Reading the interface of a minibinder for CinA

The target is damage-inducible protein CinA from Pseudomonadota: MSSHLNLTLAAKNLGHFLNTTHMRLVTAESCTGGWLGQCITDISGSSAWYDRGFITYSNAAKTDMLQVQAETIERFGAVSAEVARQMTQGALQNSLADYAIAITGVAGPTGGTTEKPVGTVYIAWQKRTQLAHVTLEYFIGNRQEIRQQAVYTALNLIPAELSAIKSA

The starting design is a minibinder of 68 residues: MTREEAIALMREHARIEEVGELPGMAEYASGLMRFYEKNGANDPELREAYDAFAERYERLLDEDEARQ

Modelled complex:
Amino acid sequence: MSSHLNLTLAAKNLGHFLNTTHMRLVTAESCTGGWLGQCITDISGSSAWYDRGFITYSNAAKTDMLQVQAETIERFGAVSAEVARQMTQGALQNSLADYAIAITGVAGPTGGTTEKPVGTVYIAWQKRTQLAHVTLEYFIGNRQEIRQQAVYTALNLIPAELSAIKSA
Amino acid sequence: MTREEAIALMREHARIEEVGELPGMAEYASGLMRFYEKNGANDPELREAYDAFAERYERLLDEDEARQ
Repeated sequence: MSSHLNLTLAAKNLGHFLNTTHMRLVTAESCTGGWLGQCITDISGSSAWYDRGFITYSNAAKTDMLQVQAETIERFGAVSAEVARQMTQGALQNSLADYAIAITGVAGPTGGTTEKPVGTVYIAWQKRTQLAHVTLEYFIGNRQEIRQQAVYTALNLIPAELSAIKSA
Repeated sequence: MTREEAIALMREHARIEEVGELPGMAEYASGLMRFYEKNGANDPELREAYDAFAERYERLLDEDEARQ
């Protein structure tokens, strides 16, 4: 079925991208609970391109580990573009990586609101010297399916500036 | 990208001999993978093309890693 996501191939492809661009990766995860980091570390040789991961499952962890501002969490919620951007910034500040990926969202089955229903996930990426980019996804499925889709999307989110090699 | 274009590209990349050194190859492969994820349900021809691409590409990535 369409839910058979190839996480391993996505992680290997990300590693190839990072190796060929000479970048090291840091991850910051909330609702995915370390699943992104697990997929990455499953890849033989990933220590050449993966520096570390932060599991900031609670709001306090986001503040304590990544210096996400408490005021930002209060104003916009932990599941927000603003928090996702601060998560990548904090991950870079607390690592030796050149590239950060962050995930925050509502995996369910509870915790959704009208404004941010179950399946709402923000995924951010940021190169160290650049502003973060954030994508908002609305995944469908149960808790594990939502988390898997978030991990897959994060692994498969490679910066658009390199697409110029493939001319239309 | 059209379905027919994706199938053609997947079939072409199922025959490549090595991954490129340029980061554009990874982004290109990522696009095919995302296309399949969004469009592959109940499409046996697209699935067959994707499976051939994915198997070949993963093997080449493994071979490239082993050389380093």

The site lies mainly on two helical stretches of the target, one carrying L9, K12, N13, H16 and F17, the other Y152, N156, P159 and A160. The binder's second helix reaches both, while its third helix lies against the first stretch. Every structure and outcome here is computed rather than measured. Each variant is made from the best design so far, the baseline, and compared with it.

What do you predict P23Y does to target engagement?

Prediction: Probably much weaker engagement. Binder P23, in the second helix, rests against target T21. The tyrosine variant cannot be placed reliably, so its contacts offer no explanation. The large ring may not fit, or proline's rigid backbone may matter here.

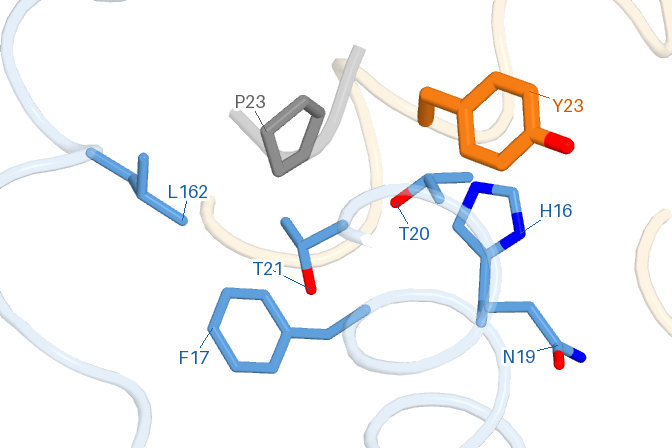
P23Y overlaid on the baseline pose near target T20 and T21, with the old side chain gray, the new one orange and target residues blue. Throughout, dashed lines are the polar contacts of just the one model drawn; some don't hold up in repeat predictions, and the text doesn't count them.

How would you summarise the binding consequence of E27N with A41L?

Prediction: Greatly reduced binding. Binder E27 lies against target P159, A160, L162 and S163, whereas the binder's loop residue A41 has no lasting contact. No dependable pose emerges for the variant. Shortening residue 27 is a plausible cause, but the loop edit could also contribute.

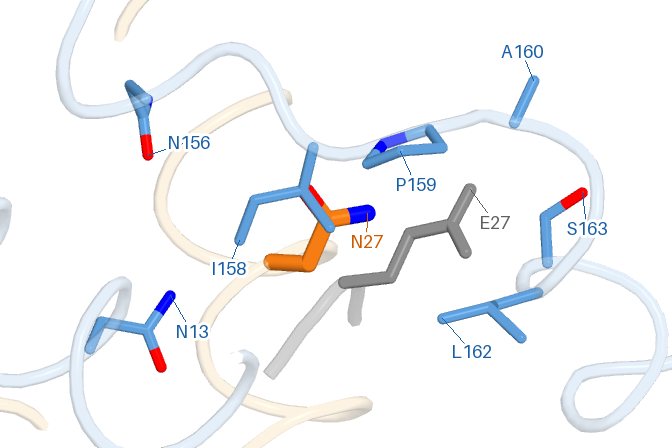
E27N overlaid on the baseline pose near target P159, A160, L162 and S163.

As we decide what to keep, should S30P bind worse than the baseline?

Prediction: No, it should bind better. Binder S30, in the second helix, hydrogen-bonds to target N156 through both side chain and backbone. Proline keeps the backbone bond and settles against target P159, A160 and S163, while binder L22 and Y28 gain contacts. This largely nonpolar patch seems to prefer a compact ring to a hydroxyl. S30P is carried forward.

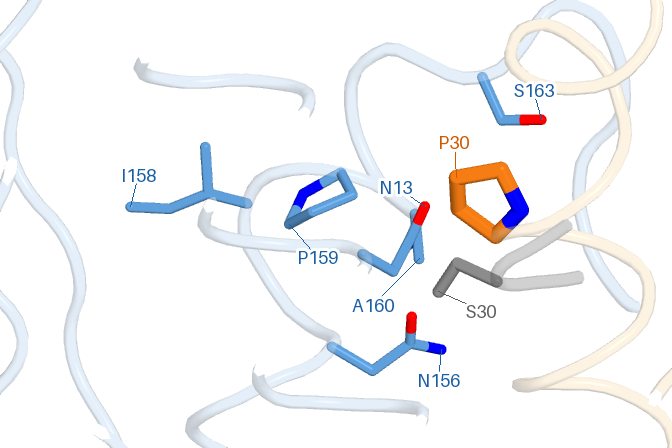
S30P beside target N156, P159, A160 and S163.

Were the binder to carry L61F and D64E, how would it fare?

Prediction: Likely worse than the baseline. In the third helix, binder L61 touches target K12 and H16, and phenylalanine adds L9 and N13. Residue 64 loses its faint contact with target H16, and binder M1, L22 and E27 lose interactions too. The larger ring may shift the binder, though neither edit is tested alone.

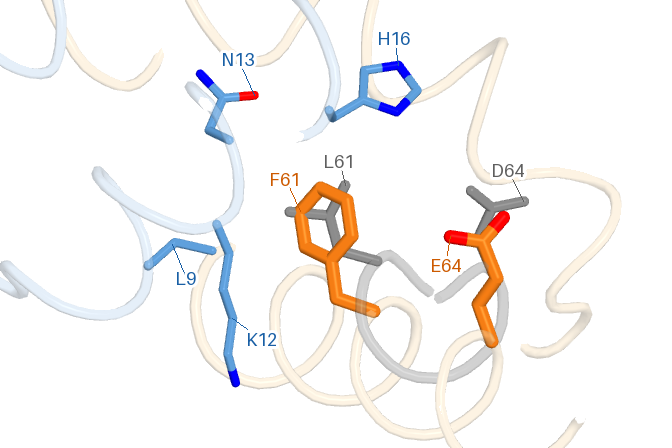
L61F and D64E beside target L9, K12, N13 and H16.

What happens to target engagement with R56Q and D64Y?

Prediction: Probably stronger engagement. Binder residue 56 has no stable contact in either form. D64 only grazes target H16, but tyrosine lies against both H16 and T20. The broad aromatic surface is the likelier source of the gain, although the edits are not separated. Both join the baseline.

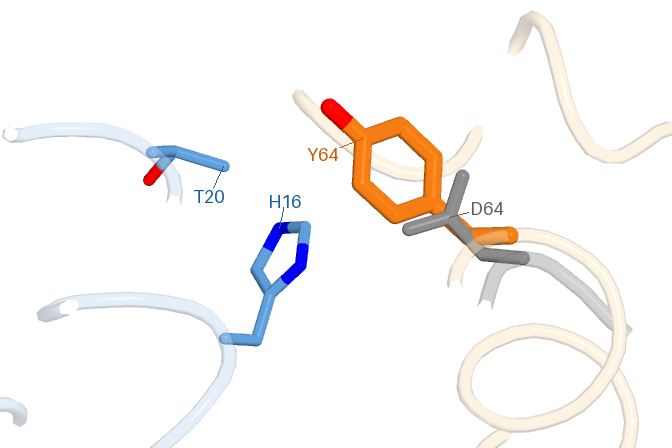
D64Y beside target H16 and T20.

In a phrase, what do F35D and Y36S do to binding?

Prediction: Reduced binding. In the second helix, binder F35 brushes target S167 and A168, and binder Y36 leans on target H4. Neither small polar replacement holds a contact. Removing the rings may cost packing at the edge of the site or within the binder itself.

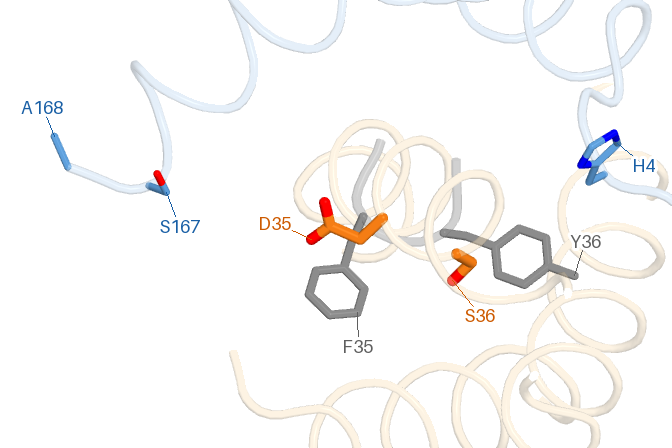
F35D and Y36S with target H4, S167 and A168.

Should a variant with G31A and E37Q bind worse than the baseline?

Prediction: No, it should bind better. Binder residue 31 trades a backbone hydrogen bond to target S163 for packing against S167. Binder Q37 keeps glutamate's contact with target Y152 and its hydrogen bond to T153, but lets go of H4 and L5. Alanine may steady the second helix better than glycine, though either edit could be responsible. Both are carried forward.

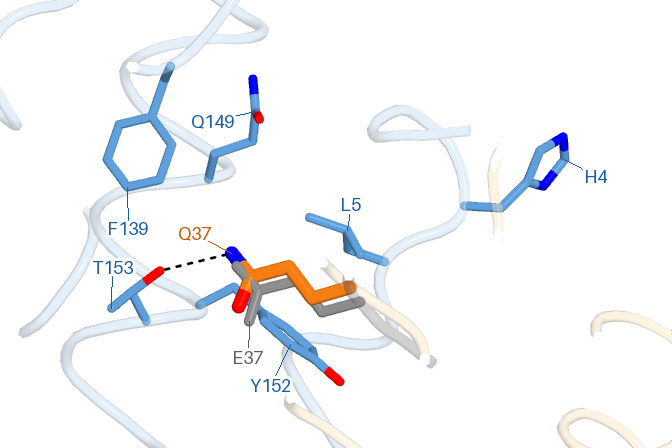
E37Q among target H4, L5, Y152 and T153.

How would the binder fare with R47M and Y57Q?

Prediction: Likely far worse than the baseline. Binder R47 has only a glancing contact with target H4, which methionine lacks. Binder Y57, in the third helix, lies against target L9 and N13 and hydrogen-bonds to N13. Glutamine keeps that bond and the L9 contact but loses the packing on N13, suggesting that a hydrogen bond cannot stand in for the ring.

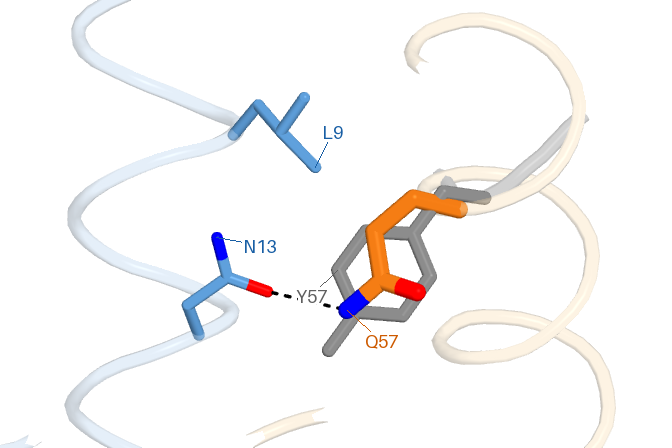
Y57Q beside target L9 and N13.

What do you expect of target engagement with E27K and P30S?

Prediction: Probably weaker engagement. Binder E27 rests on target S163 and A164 and hydrogen-bonds to the A164 backbone, whereas lysine merely brushes S163. Serine at 30 gains a bond to target N13 but loses proline's contacts with F17, N156 and S163. Either set of losses could explain the decline.

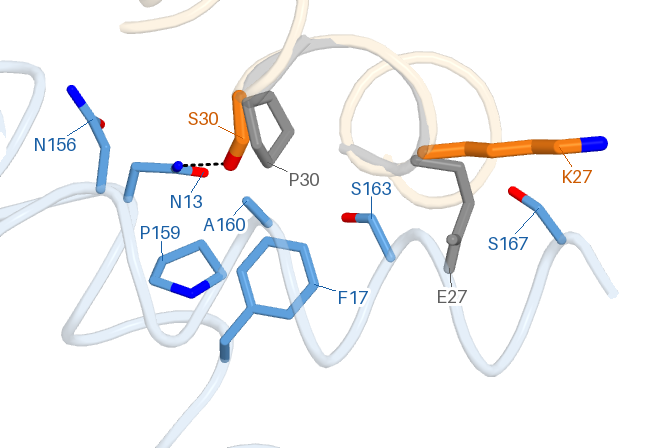
E27K and P30S near target N13, F17, P159, A160 and S163.

How would you sum up the effect of R47T on binding?

Prediction: Essentially unaltered binding. Threonine gives up the arginine's marginal touch on target H4, so this third-helix side chain appears to contribute little. That points toward Y57Q as the costly edit in the earlier pair. The baseline stays.

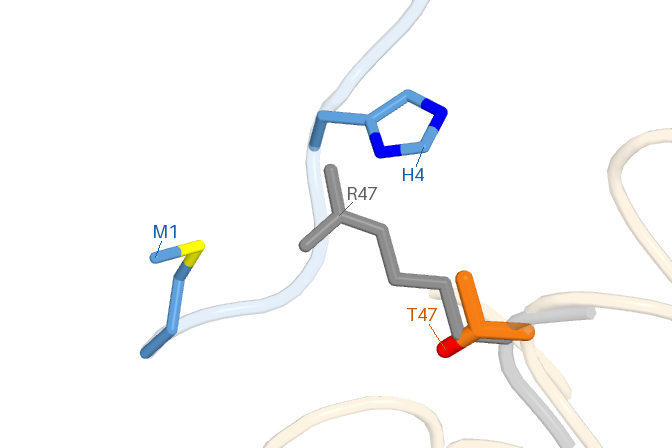
R47T with target M1 and H4.

If we are choosing designs to keep, should A31L bind worse than the baseline?

Prediction: No, about the same. Alanine and leucine both meet target S167. There seems to be room here for a larger side chain but no reward for it, and the baseline keeps alanine.

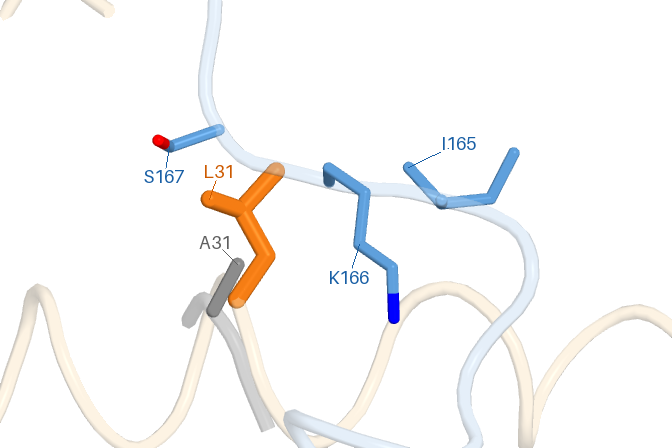
A31L beside target I165, K166 and S167.

Suppose the binder carries A41E and Y57L: how does it compare?

Prediction: Likely far worse than the baseline. Binder loop residue 41 still makes no regular contact. Leucine at 57 reaches target L9 but loses both the packing and the hydrogen bond at N13. As with glutamine, the missing tyrosine ring is the natural suspect, although a second edit again comes with it.

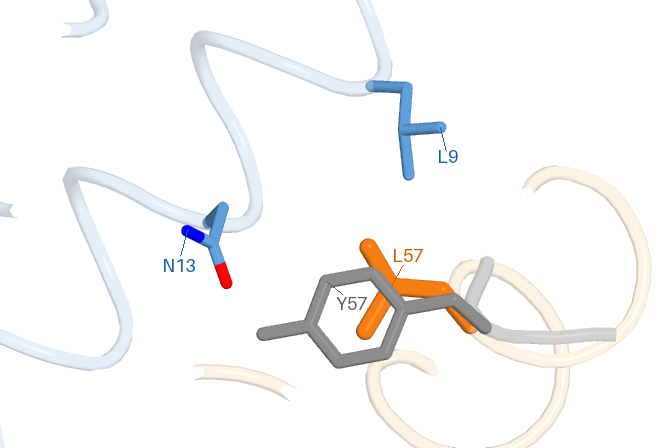
Y57L beside target L9 and N13.

Can you predict the consequence of M1Y and A26L for engagement?

Prediction: Probably much weaker engagement. Binder residue 1 loses only a slight touch on target A168. Binder A26 sits against target F17, and leucine adds H16, yet neighbouring binder residues E27 and Y28 lose interactions with target S163, A164 and I165. Extra bulk at 26 may lever this part of the second helix away.

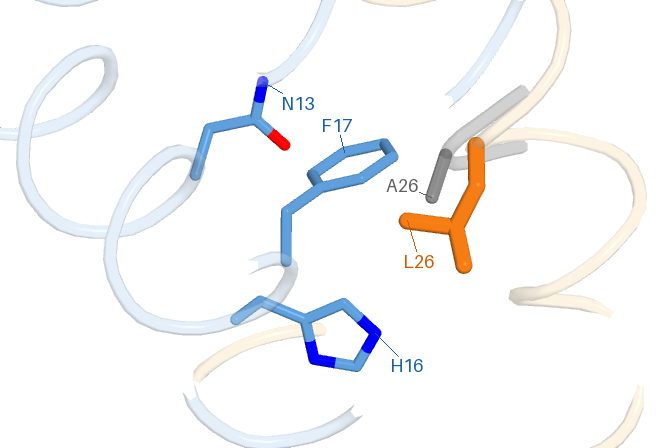
A26L beside target N13, H16 and F17.

What, briefly, is the binding consequence of M1K with E58R?

Prediction: Reduced binding. Residue 1 again loses its faint contact. Binder E58, in the third helix, forms a salt bridge with target K12, lies against L9 and K12, and hydrogen-bonds to N6. Arginine retains only the K12 packing. Placing a positive charge beside that lysine may be the problem, though M1K is not ruled out.

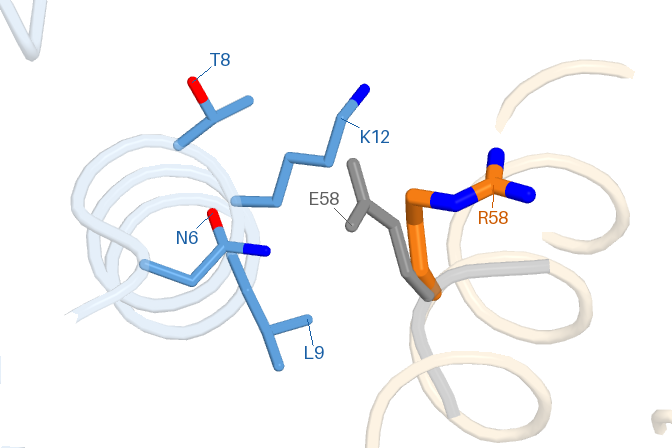
E58R beside target N6, L9 and K12.

Should P30S together with A31G bind worse than the baseline?

Prediction: Yes, it should bind worse. Both edits restore starting residues. Binder S30 still meets target P159 and A160 and bonds to N13, but loses F17, N156 and S163, while glycine gives up target S167. Less packing and a more flexible helix may both contribute.

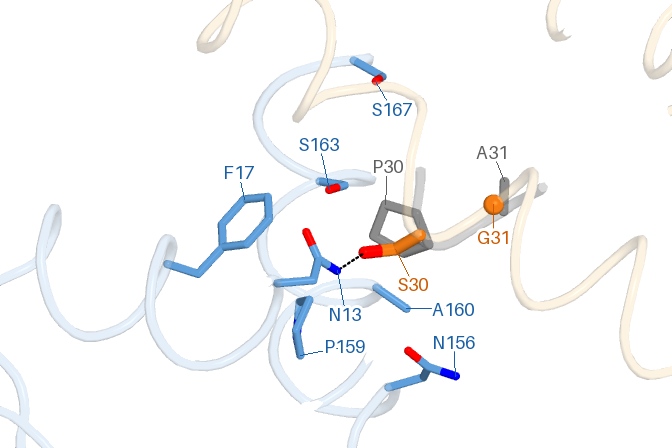
P30S and A31G near target F17, P159, A160, S163 and S167.

Were the binder to carry A29S and E58H, where would it stand?

Prediction: Likely on par with the baseline. Serine at binder position 29 turns a light touch on target N13 into a hydrogen bond. Histidine at 58 stays against target L9 and K12 without the salt bridge or the N6 bond. Either those polar links are dispensable or the edits offset each other. Neither edit is kept.

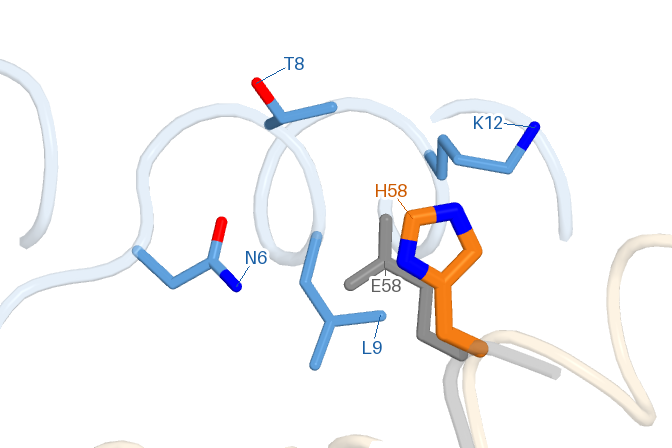
E58H beside target N6, L9 and K12.

What do you predict for engagement with P30S alone?

Prediction: Probably weaker engagement. Serine again bonds to target N13 and keeps P159 and A160, while the packing on F17 and S163 and the backbone bond to N156 disappear. With no other edit present, the loss belongs to position 30, where a new hydrogen bond apparently cannot replace proline's fit.

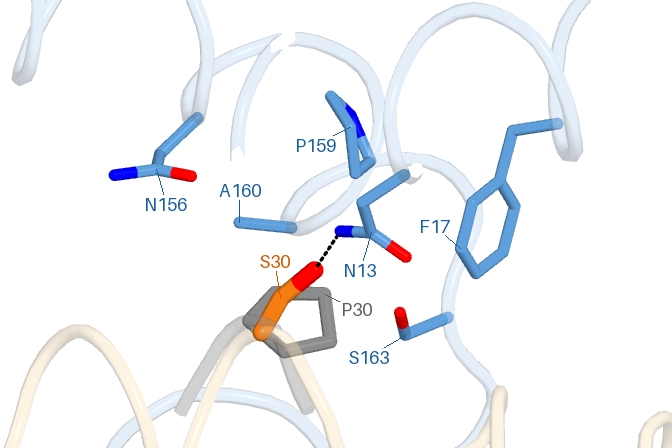
P30S among target N13, F17, N156, P159, A160 and S163.

How would you summarise binding with A31V and L61P?

Prediction: Greatly reduced binding. In the baseline, binder A31 meets target S167 and binder L61 lies across target K12, N13 and H16. The variant has no trustworthy pose to compare. Since position 31 tolerates leucine, the likelier cause is proline disrupting the third helix, although branched valine may also suit its helix poorly.

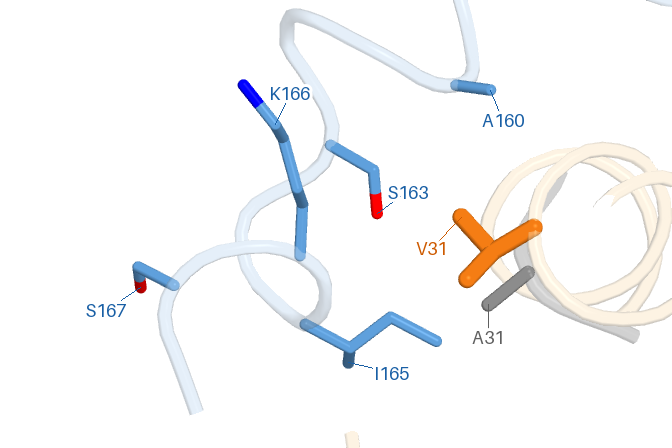
A31V overlaid on the baseline pose near target S163, I165 and S167.

The best design carries S30P, G31A, E37Q, R56Q and D64Y. It has a confidently modelled interface and is predicted to bind far better than the start.

Its sequence is: MTREEAIALMREHARIEEVGELPGMAEYAPALMRFYQKNGANDPELREAYDAFAEQYERLLDEYEARQ

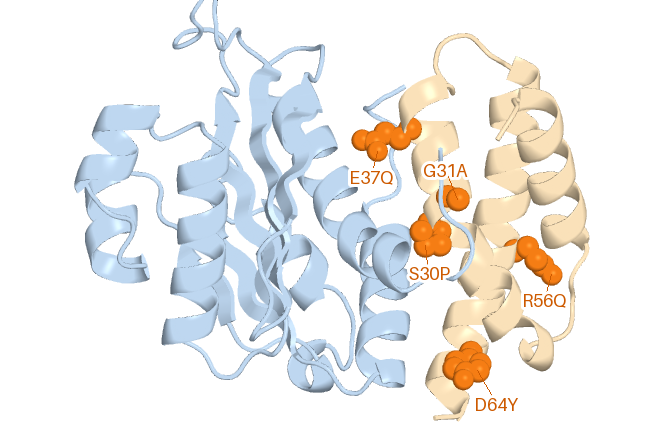
The final complex, with the target pale blue, the binder pale orange and the side chains that differ from the start as orange spheres.

So what does this target want? On the binder's second helix, the predictions most clearly favor proline at 30, against target F17, P159, A160 and S163, and they prefer proline to tyrosine at 23. Paired edits suggest keeping a small residue at 26, glutamate at 27 and aromatics at 35 and 36. They also favor alanine at 31, where leucine does about as well, together with glutamine at 37 beside target Y152 and T153.

On the third helix, again from paired edits, the predictions favor tyrosine at 57 against target L9 and N13, leucine at 61, and tyrosine at 64 against target H16. Binder position 58, beside target K12, suits glutamate, or histidine when serine occupies 29. The changes to avoid appear to be arginine at 58, bulk at 26, phenylalanine or proline at 61, and any trade that gives up the rings at 30 or 57, even when the replacement offers a hydrogen bond.